An arginine midway along a β strand, offering both its backbone and its positive charge to a partner, marked the site on this lipocalin-like domain-containing protein from Soonwooa. Every structure and every effect on binding described here was computed, not measured.

The target sequence: MKTLLLAFGLLTLFNCNASKTNADDSKKHDSQLIGKWSMAFDNASITRSRTITREADGKFVADNATRIQGRAQRYQTSGTWWTDNGFYYEANIQSGDTIKYKYKVDNVSKLSFEKESSTEEDYKYFEVRQ

The starting minibinder, 93 residues long: MSSSYGKAVEYVVGNFVITIQEIAEGIYEFIVYRREDNGKNRPRLIIRAEDDGDLVILDYKKLPPGSKPLDLSDPEVVLAKFEAFDLYVEAQQ

Here is the predicted structure of the unmutated complex.
Amino acid sequence: MKTLLLAFGLLTLFNCNASKTNADDSKKHDSQLIGKWSMAFDNASITRSRTITREADGKFVADNATRIQGRAQRYQTSGTWWTDNGFYYEANIQSGDTIKYKYKVDNVSKLSFEKESSTEEDYKYFEVRQ
Amino acid sequence: MSSSYGKAVEYVVGNFVITIQEIAEGIYEFIVYRREDNGKNRPRLIIRAEDDGDLVILDYKKLPPGSKPLDLSDPEVVLAKFEAFDLYVEAQQ
Repeated sequence: MKTLLLAFGLLTLFNCNASKTNADDSKKHDSQLIGKWSMAFDNASITRSRTITREADGKFVADNATRIQGRAQRYQTSGTWWTDNGFYYEANIQSGDTIKYKYKVDNVSKLSFEKESSTEEDYKYFEVRQ
Repeated sequence: MSSSYGKAVEYVVGNFVITIQEIAEGIYEFIVYRREDNGKNRPRLIIRAEDDGDLVILDYKKLPPGSKPLDLSDPEVVLAKFEAFDLYVEAQQ
């Protein structure tokens, strides 16, 4: 599969007055994404689920589960999240990876997320407010 | 204090080589390698977990620089860990 670096070049610390502040101070957090949200995906033999809590200060904690053939693996992830120009970012402290999704607030209880161009349907998902 | 409860045991399962060691009572360390890496010290996943009927991952360890980590949710990886762990537990009986 294609792995493409999706960094548009100028999201870096492009602030005249904020150039000396920490990156977290300059990041924005769409308040509509704050709170506890759940996502579930399943097909014939695989169930994946995630419950994420996003805090106003840009922290998140998520509980994840993968169930295959009646057995489950469960694990927690955490880190920071932020939004910029219609994109949602999530930096996972355990893996060191940052994801980038285009997002849309469908309503007060539903969010839509989409990864950049892919033929795979699991690159789109929804979260529902708990 | 750092102590080891059991011996590290290596399993070849599908496309992976998985080392399991009980490192404290009920706590197991898994080190997962891709089989194609041919024993070159290139772990793709290092976790500690407990078994309460499910495999509950407690912690991750940082990988060496330049490593490409496995996706924890990859079904092939999850199944390989389940099979290796079953063999590990069975061998203790």

That arginine was the target's Arg74. The binder paired its fifth strand with the target's through the backbones of Leu55 and Ile57, while its Asp52 and Asp54 formed salt bridges with Arg74. From the binder's first helix, Val78, Leu79 and Phe82 covered the target around Ile68 and Gln73, and Asp86 reached the target's Arg71. This design was the first baseline, the best so far, on which each candidate was built. All swaps were in the binder.

The candidate bearing G53D performed like the baseline in prediction. Neither glycine nor aspartate at this loop position held on to the target. Nearby, the binder's Asp52 lost its salt bridge to Arg74, while its Leu55 and Leu79 picked up packing, perhaps an even trade.

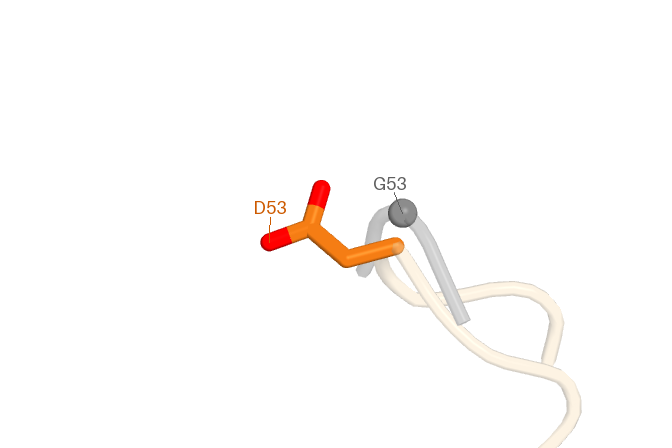
G53D, with no target residue near enough to draw; in the close-ups, old side chains are gray, new ones orange and target residues blue. In every panel, a dashed line is a polar contact in that particular model; only those that persist from model to model count as bonds in the text.

It would seem that L72G+F82L left predicted affinity far lower. Leu72 had rested against the target's Tyr75, and Phe82 against its Arg71, Ala72 and Gln73. Both swaps removed nonpolar surface, but the complex could no longer be modelled reliably, and I could not apportion the loss.

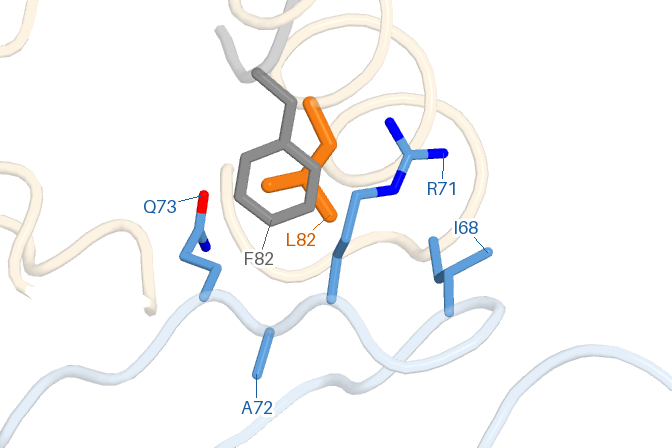
F82L beside the target's Ile68, Arg71, Ala72 and Gln73.

For E90A, the computed verdict on binding was steady. This helix position made no lasting contact with the target as either residue, so removing the charge presumably cost nothing there.

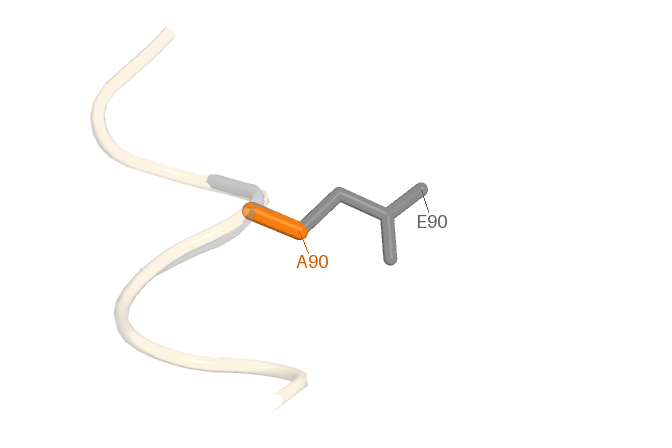
E90A, with the old binder laid onto the new pose and no target residue within range.

The binder bearing D54R+V56S was predicted to underperform the baseline. Arginine at loop position 54 still lay against the target's Ala72, but it replaced a salt bridge to Arg74 with a like charge, and the binder's Asp52 lost its bridge too. Position 56 only grazed Arg74 either way. Repulsion seemed likely, although serine is also a poorer strand former than valine.

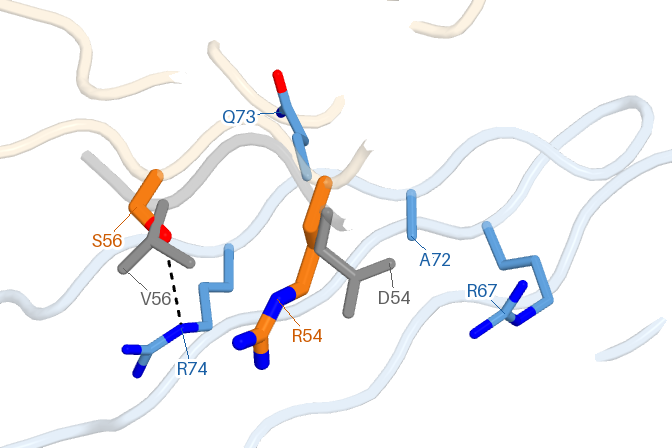
D54R+V56S with the target's Arg67, Ala72, Gln73 and Arg74.

L72W appeared to leave modelled affinity lower. Tryptophan kept this loop's backbone hydrogen bond to the target's Gln73 and its packing against Tyr75, and added packing against Asn64 and Gln73. The contacts did not explain the decline; possibly the double ring was too bulky.

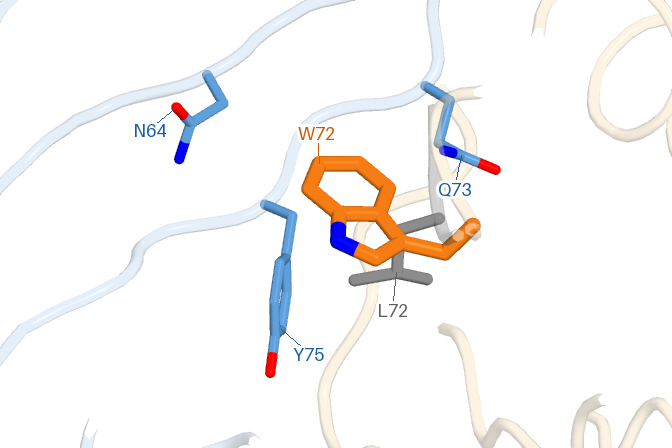
L72W with the target's Asn64, Gln73 and Tyr75.

With I57L+D86M, the predicted verdict was weaker binding. Ile57 had bonded to the backbone of the target's Arg74 and lain across Gln73 and Tyr75, while Asp86 had paired with Arg71. The candidate gave up a β-branched strand residue and a charge together, and with no trustworthy pose the cause stayed uncertain.

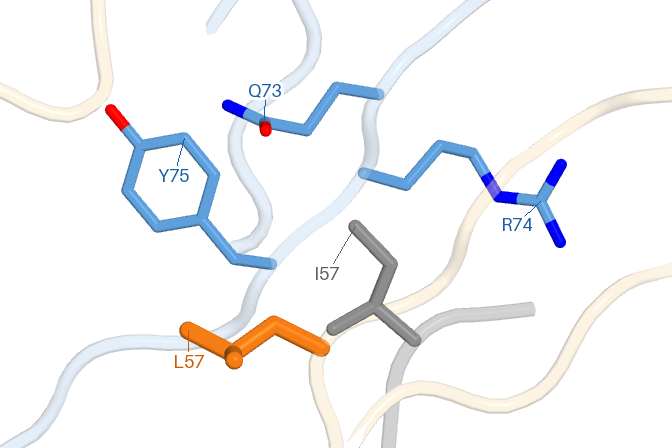
I57L against the target's Gln73, Arg74 and Tyr75.

The candidate carrying S73G outperformed the baseline in prediction. The binder's Ser73 had merely brushed the target, whereas glycine made backbone hydrogen bonds to the target's Arg48 and Thr66, and the binder's Asp71 gained a salt bridge to Arg48. Glycine's conformational freedom may have let this loop settle closer. This became the baseline.

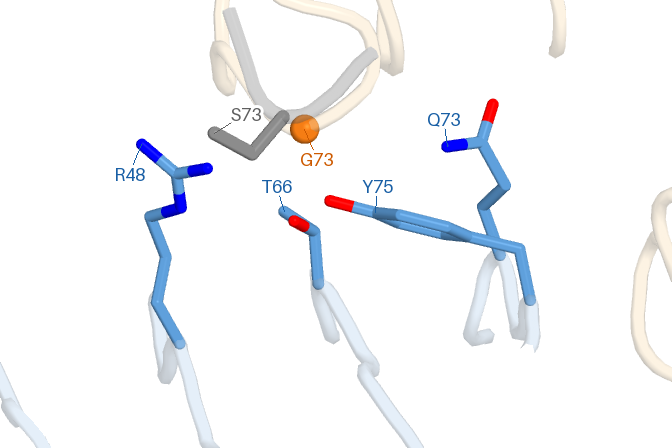
S73G with the target's Arg48, Thr66, Gln73 and Tyr75.

G73S+F82M seemed to leave computed affinity far lower. The restored serine kept the backbone bond to the target's Arg48 but not to Thr66, and the binder's Asp71 lost its bridge. Methionine missed the target's Ile68, which Phe82 had reached in the baseline. The drop exceeded what glycine had gained, suggesting that a flexible chain was also a poor substitute for the ring.

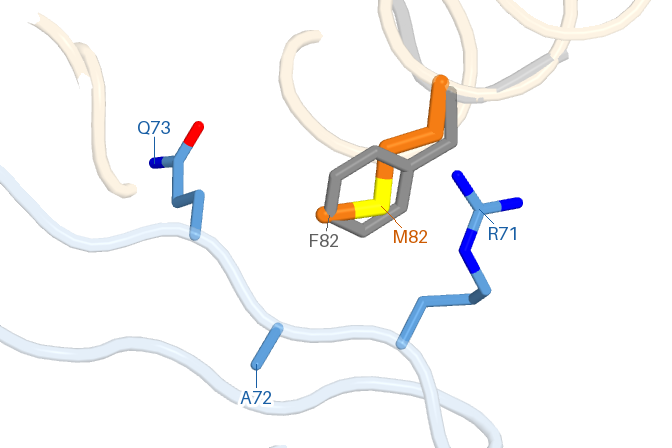
F82M near the target's Arg71, Ala72 and Gln73, with the old binder laid onto the new pose.

For G53D on the Gly73 baseline, the verdict was that predicted binding worsened. Glycine had just skimmed the target's Arg71, and aspartate made no lasting contact. The binder's Asp52 again lost Arg74, and its Asp54 lost a hydrogen bond to the backbone of the target's Ala72. The starting design had lacked that bond, which might explain why the same swap was harmless there.

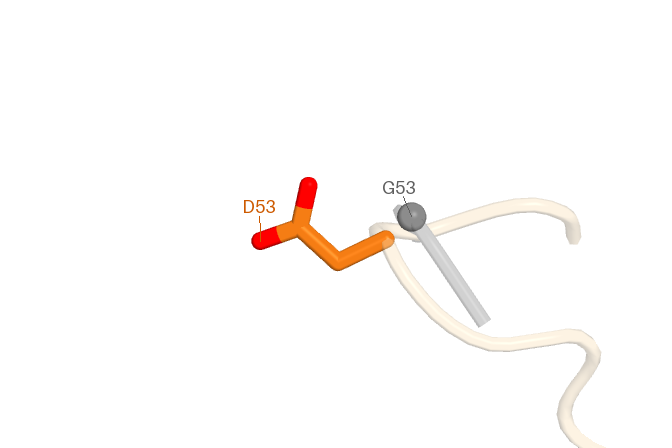
G53D, with no target residue close enough to show.

The binder with D71N+D86H was expected to underperform the baseline. Loop residue Asp71 had paired with the target's Arg48, and helix residue Asp86 with its Arg71. Neither replacement held a contact, and the binder's Gly73 let go of the target's Thr66. Losing negative charge opposite arginines was a plausible cause, though the two swaps could not be separated.

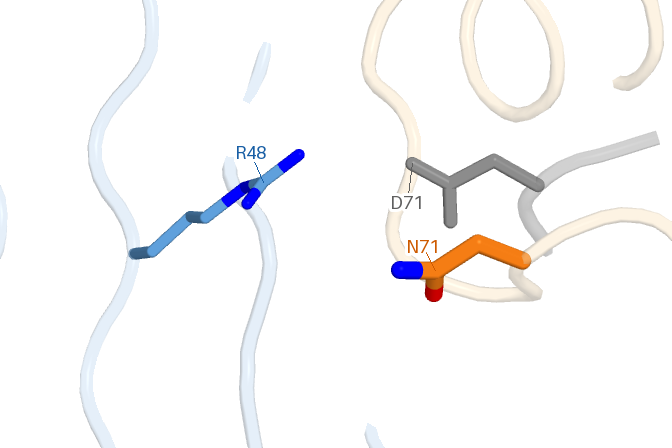
D71N opposite the target's Arg48.

It would seem that A49V left predicted affinity about where it was. The position lay in the binder's fourth strand, where neither alanine nor the larger valine engaged the target.

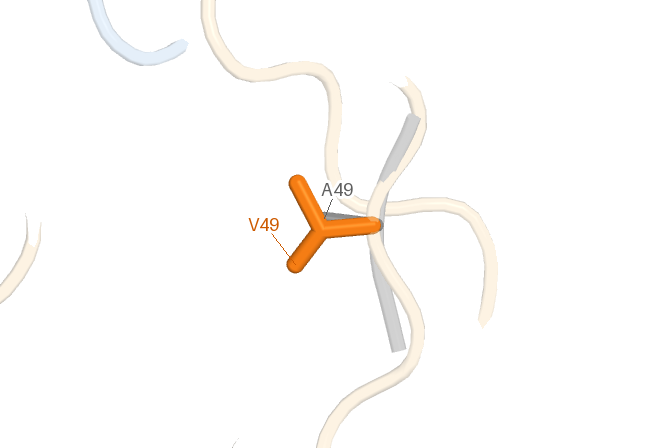
A49V, with no target residue in drawing range.

The computed verdict on F85N was much weaker binding. Phe85 had only grazed the target's Arg71, yet the asparagine candidate yielded no dependable pose. So small a contact hardly accounted for that. I suspected that the ring helped hold the helix against the rest of the binder, a job a small polar group would do badly.

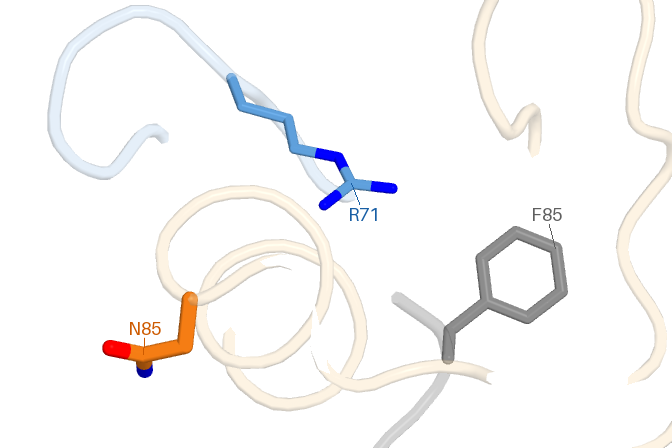
F85N near the target's Arg71, with the variant laid onto the earlier design's pose.

The candidate bearing D54T+L72F was predicted to match the baseline. Threonine stayed against the target's Ala72 and Arg74 without the salt bridge, and phenylalanine kept the backbone bond to Gln73 but left Tyr75. The binder's Glu50 replaced Asp52 as a partner for Arg74, and its Gly53 bonded to the target's Arg71, which may have compensated. The baseline stood.

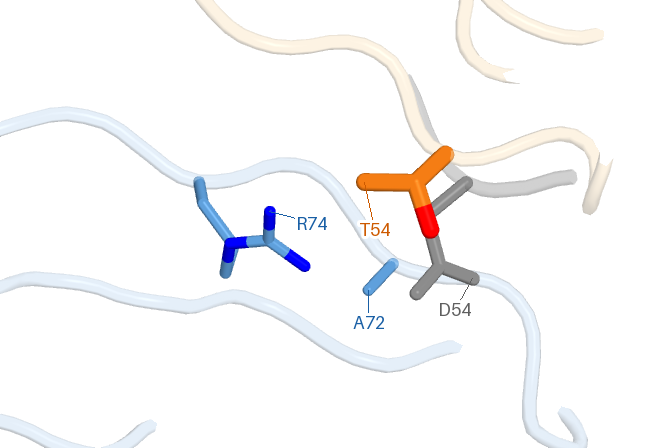
D54T beside the target's Ala72 and Arg74, with the old binder laid onto the new pose.

L55A+K81E appeared to leave modelled affinity lower. The backbone bonds to the target's Ala72 and Arg74 passed from binder position 55 to Val56, suggesting that the strand had slipped register, and the binder's Asp54 lost its hold on both residues. On the helix, glutamate scarcely reached the target's Gln73, to which Lys81 had hydrogen bonded. Either change could have mattered.

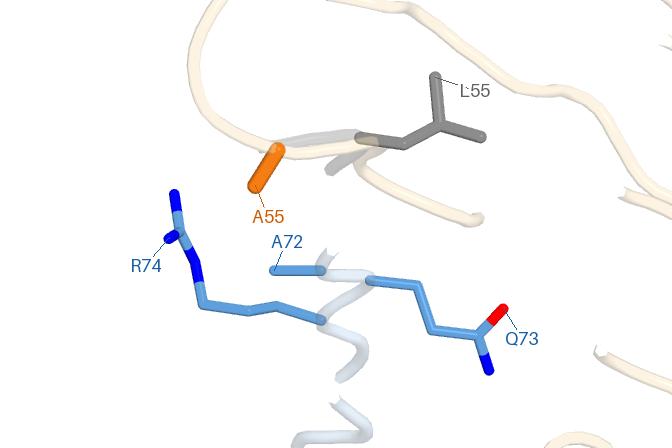
L55A with the target's Ala72, Gln73 and Arg74.

With V78L+F82L, the verdict was again a fall in predicted binding. Leu78 covered the same target residues as valine, namely Thr66, Ile68 and Gln73. Leu82, however, kept only Arg71, giving up Ile68, Ala72 and Gln73, and the binder's Asp71 and Gly73 each lost a polar contact. The shrunken footprint at 82 looked the likelier cause.

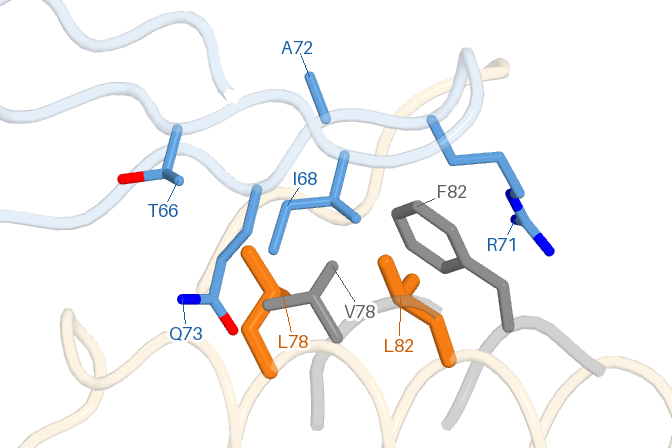
V78L+F82L facing the target's Thr66, Ile68, Arg71, Ala72 and Gln73.

The binder bearing F82L+D86G fell far short of the baseline in prediction. Leucine reached the target's Arg71 and Ala72 but not Ile68 or Gln73, and glycine abolished the salt bridge to Arg71. Glycine also tends to loosen helices, so packing, charge and helix stability may all have suffered.

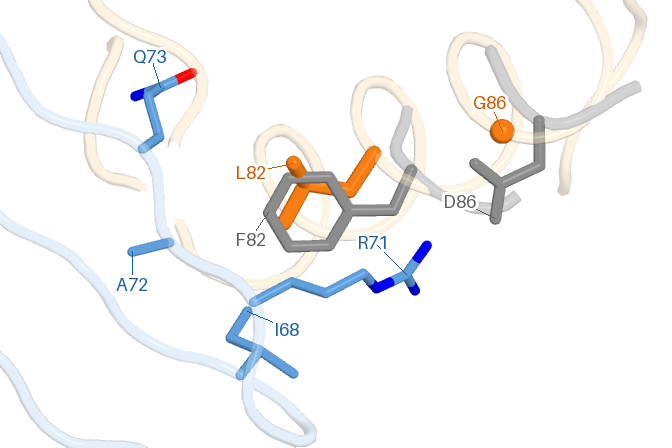
F82L+D86G with the target's Ile68, Arg71, Ala72 and Gln73.

D52K+L55Q seemed to leave computed affinity far lower. Lysine put a positive charge where Asp52 had paired with the target's Arg74, and glutamine put a polar side chain on the strand that bonded to Ala72 and Arg74. No credible pose emerged, so repulsion and disturbed strand pairing remained guesses.

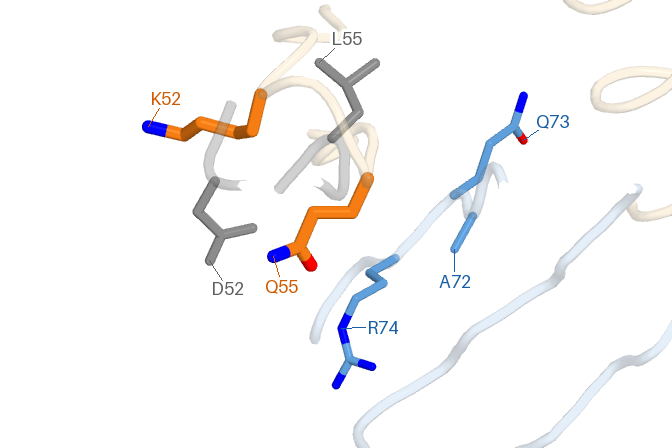
D52K+L55Q near the target's Ala72, Gln73 and Arg74.

For G39P+G73S, the verdict was that predicted binding improved. Loop position 39 had no lasting target contact as either residue. Serine kept the backbone bond to the target's Arg48 but not Thr66, and the binder's Asp52 and Asp71 lost their salt bridges. Farther along the fifth strand, though, the binder's Tyr60 gained packing on the target's Thr77 and a hydrogen bond to Asn92, and its Lys62 paired with the target's Asp97. Both swaps were kept.

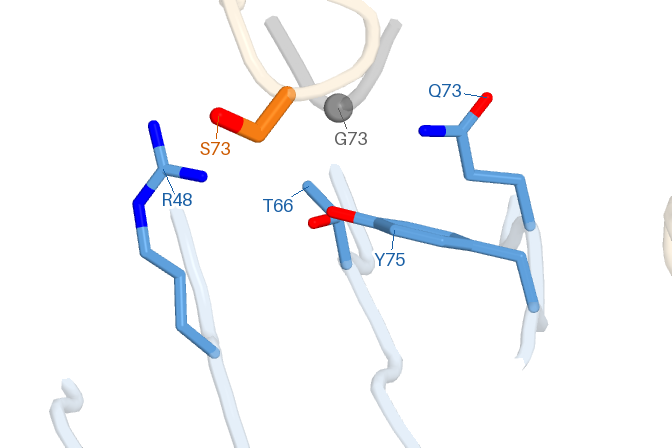
G73S with the target's Arg48, Thr66, Gln73 and Tyr75.

That candidate was the best overall, with a confidently modelled interface and predicted binding far better than at the start. Because Ser73 was the original residue, G39P was the only net change, so the gain over the start belonged to the proline. It presumably acted indirectly, perhaps by stiffening its loop.

The final sequence: MSSSYGKAVEYVVGNFVITIQEIAEGIYEFIVYRREDNPKNRPRLIIRAEDDGDLVILDYKKLPPGSKPLDLSDPEVVLAKFEAFDLYVEAQQ

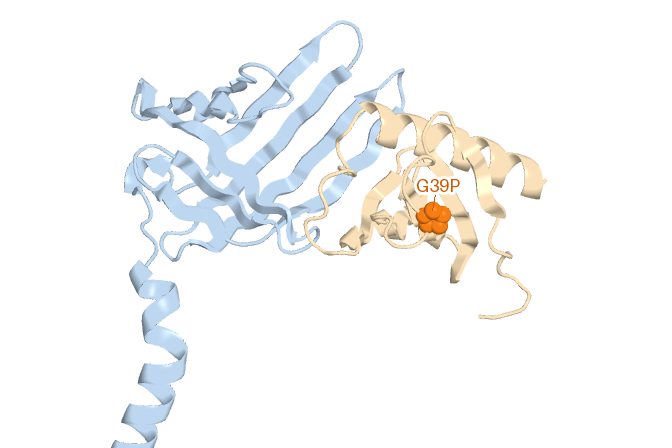
The whole final complex, with the target pale blue, the binder pale orange and the side chain that differs from the start as orange spheres.

Overall, the predictions favored a binder strand paired in register with the target's Ala72 and Arg74, with nonpolar Leu55 and Ile57, extended by Tyr60 and Lys62 toward the target's Asn92 and Asp97. On the helix they favored phenylalanine at 82 and 85, nonpolar Val78 and Leu79 over the target's Ile68, Lys81 beside its Gln73 and Asp86 opposite its Arg71, although only Phe85 was tested in isolation. Binder position 72 suited leucine against the target's Tyr75, and position 73 a small residue whose backbone could reach the target's Arg48. Away from the interface, proline was preferred at 39.

An acid near the target's Arg74 appeared welcome, though no particular one was indispensable. The predictions argued against positive charge at binder positions 52 and 54, tryptophan at 72, and giving up the aromatic rings on the helix.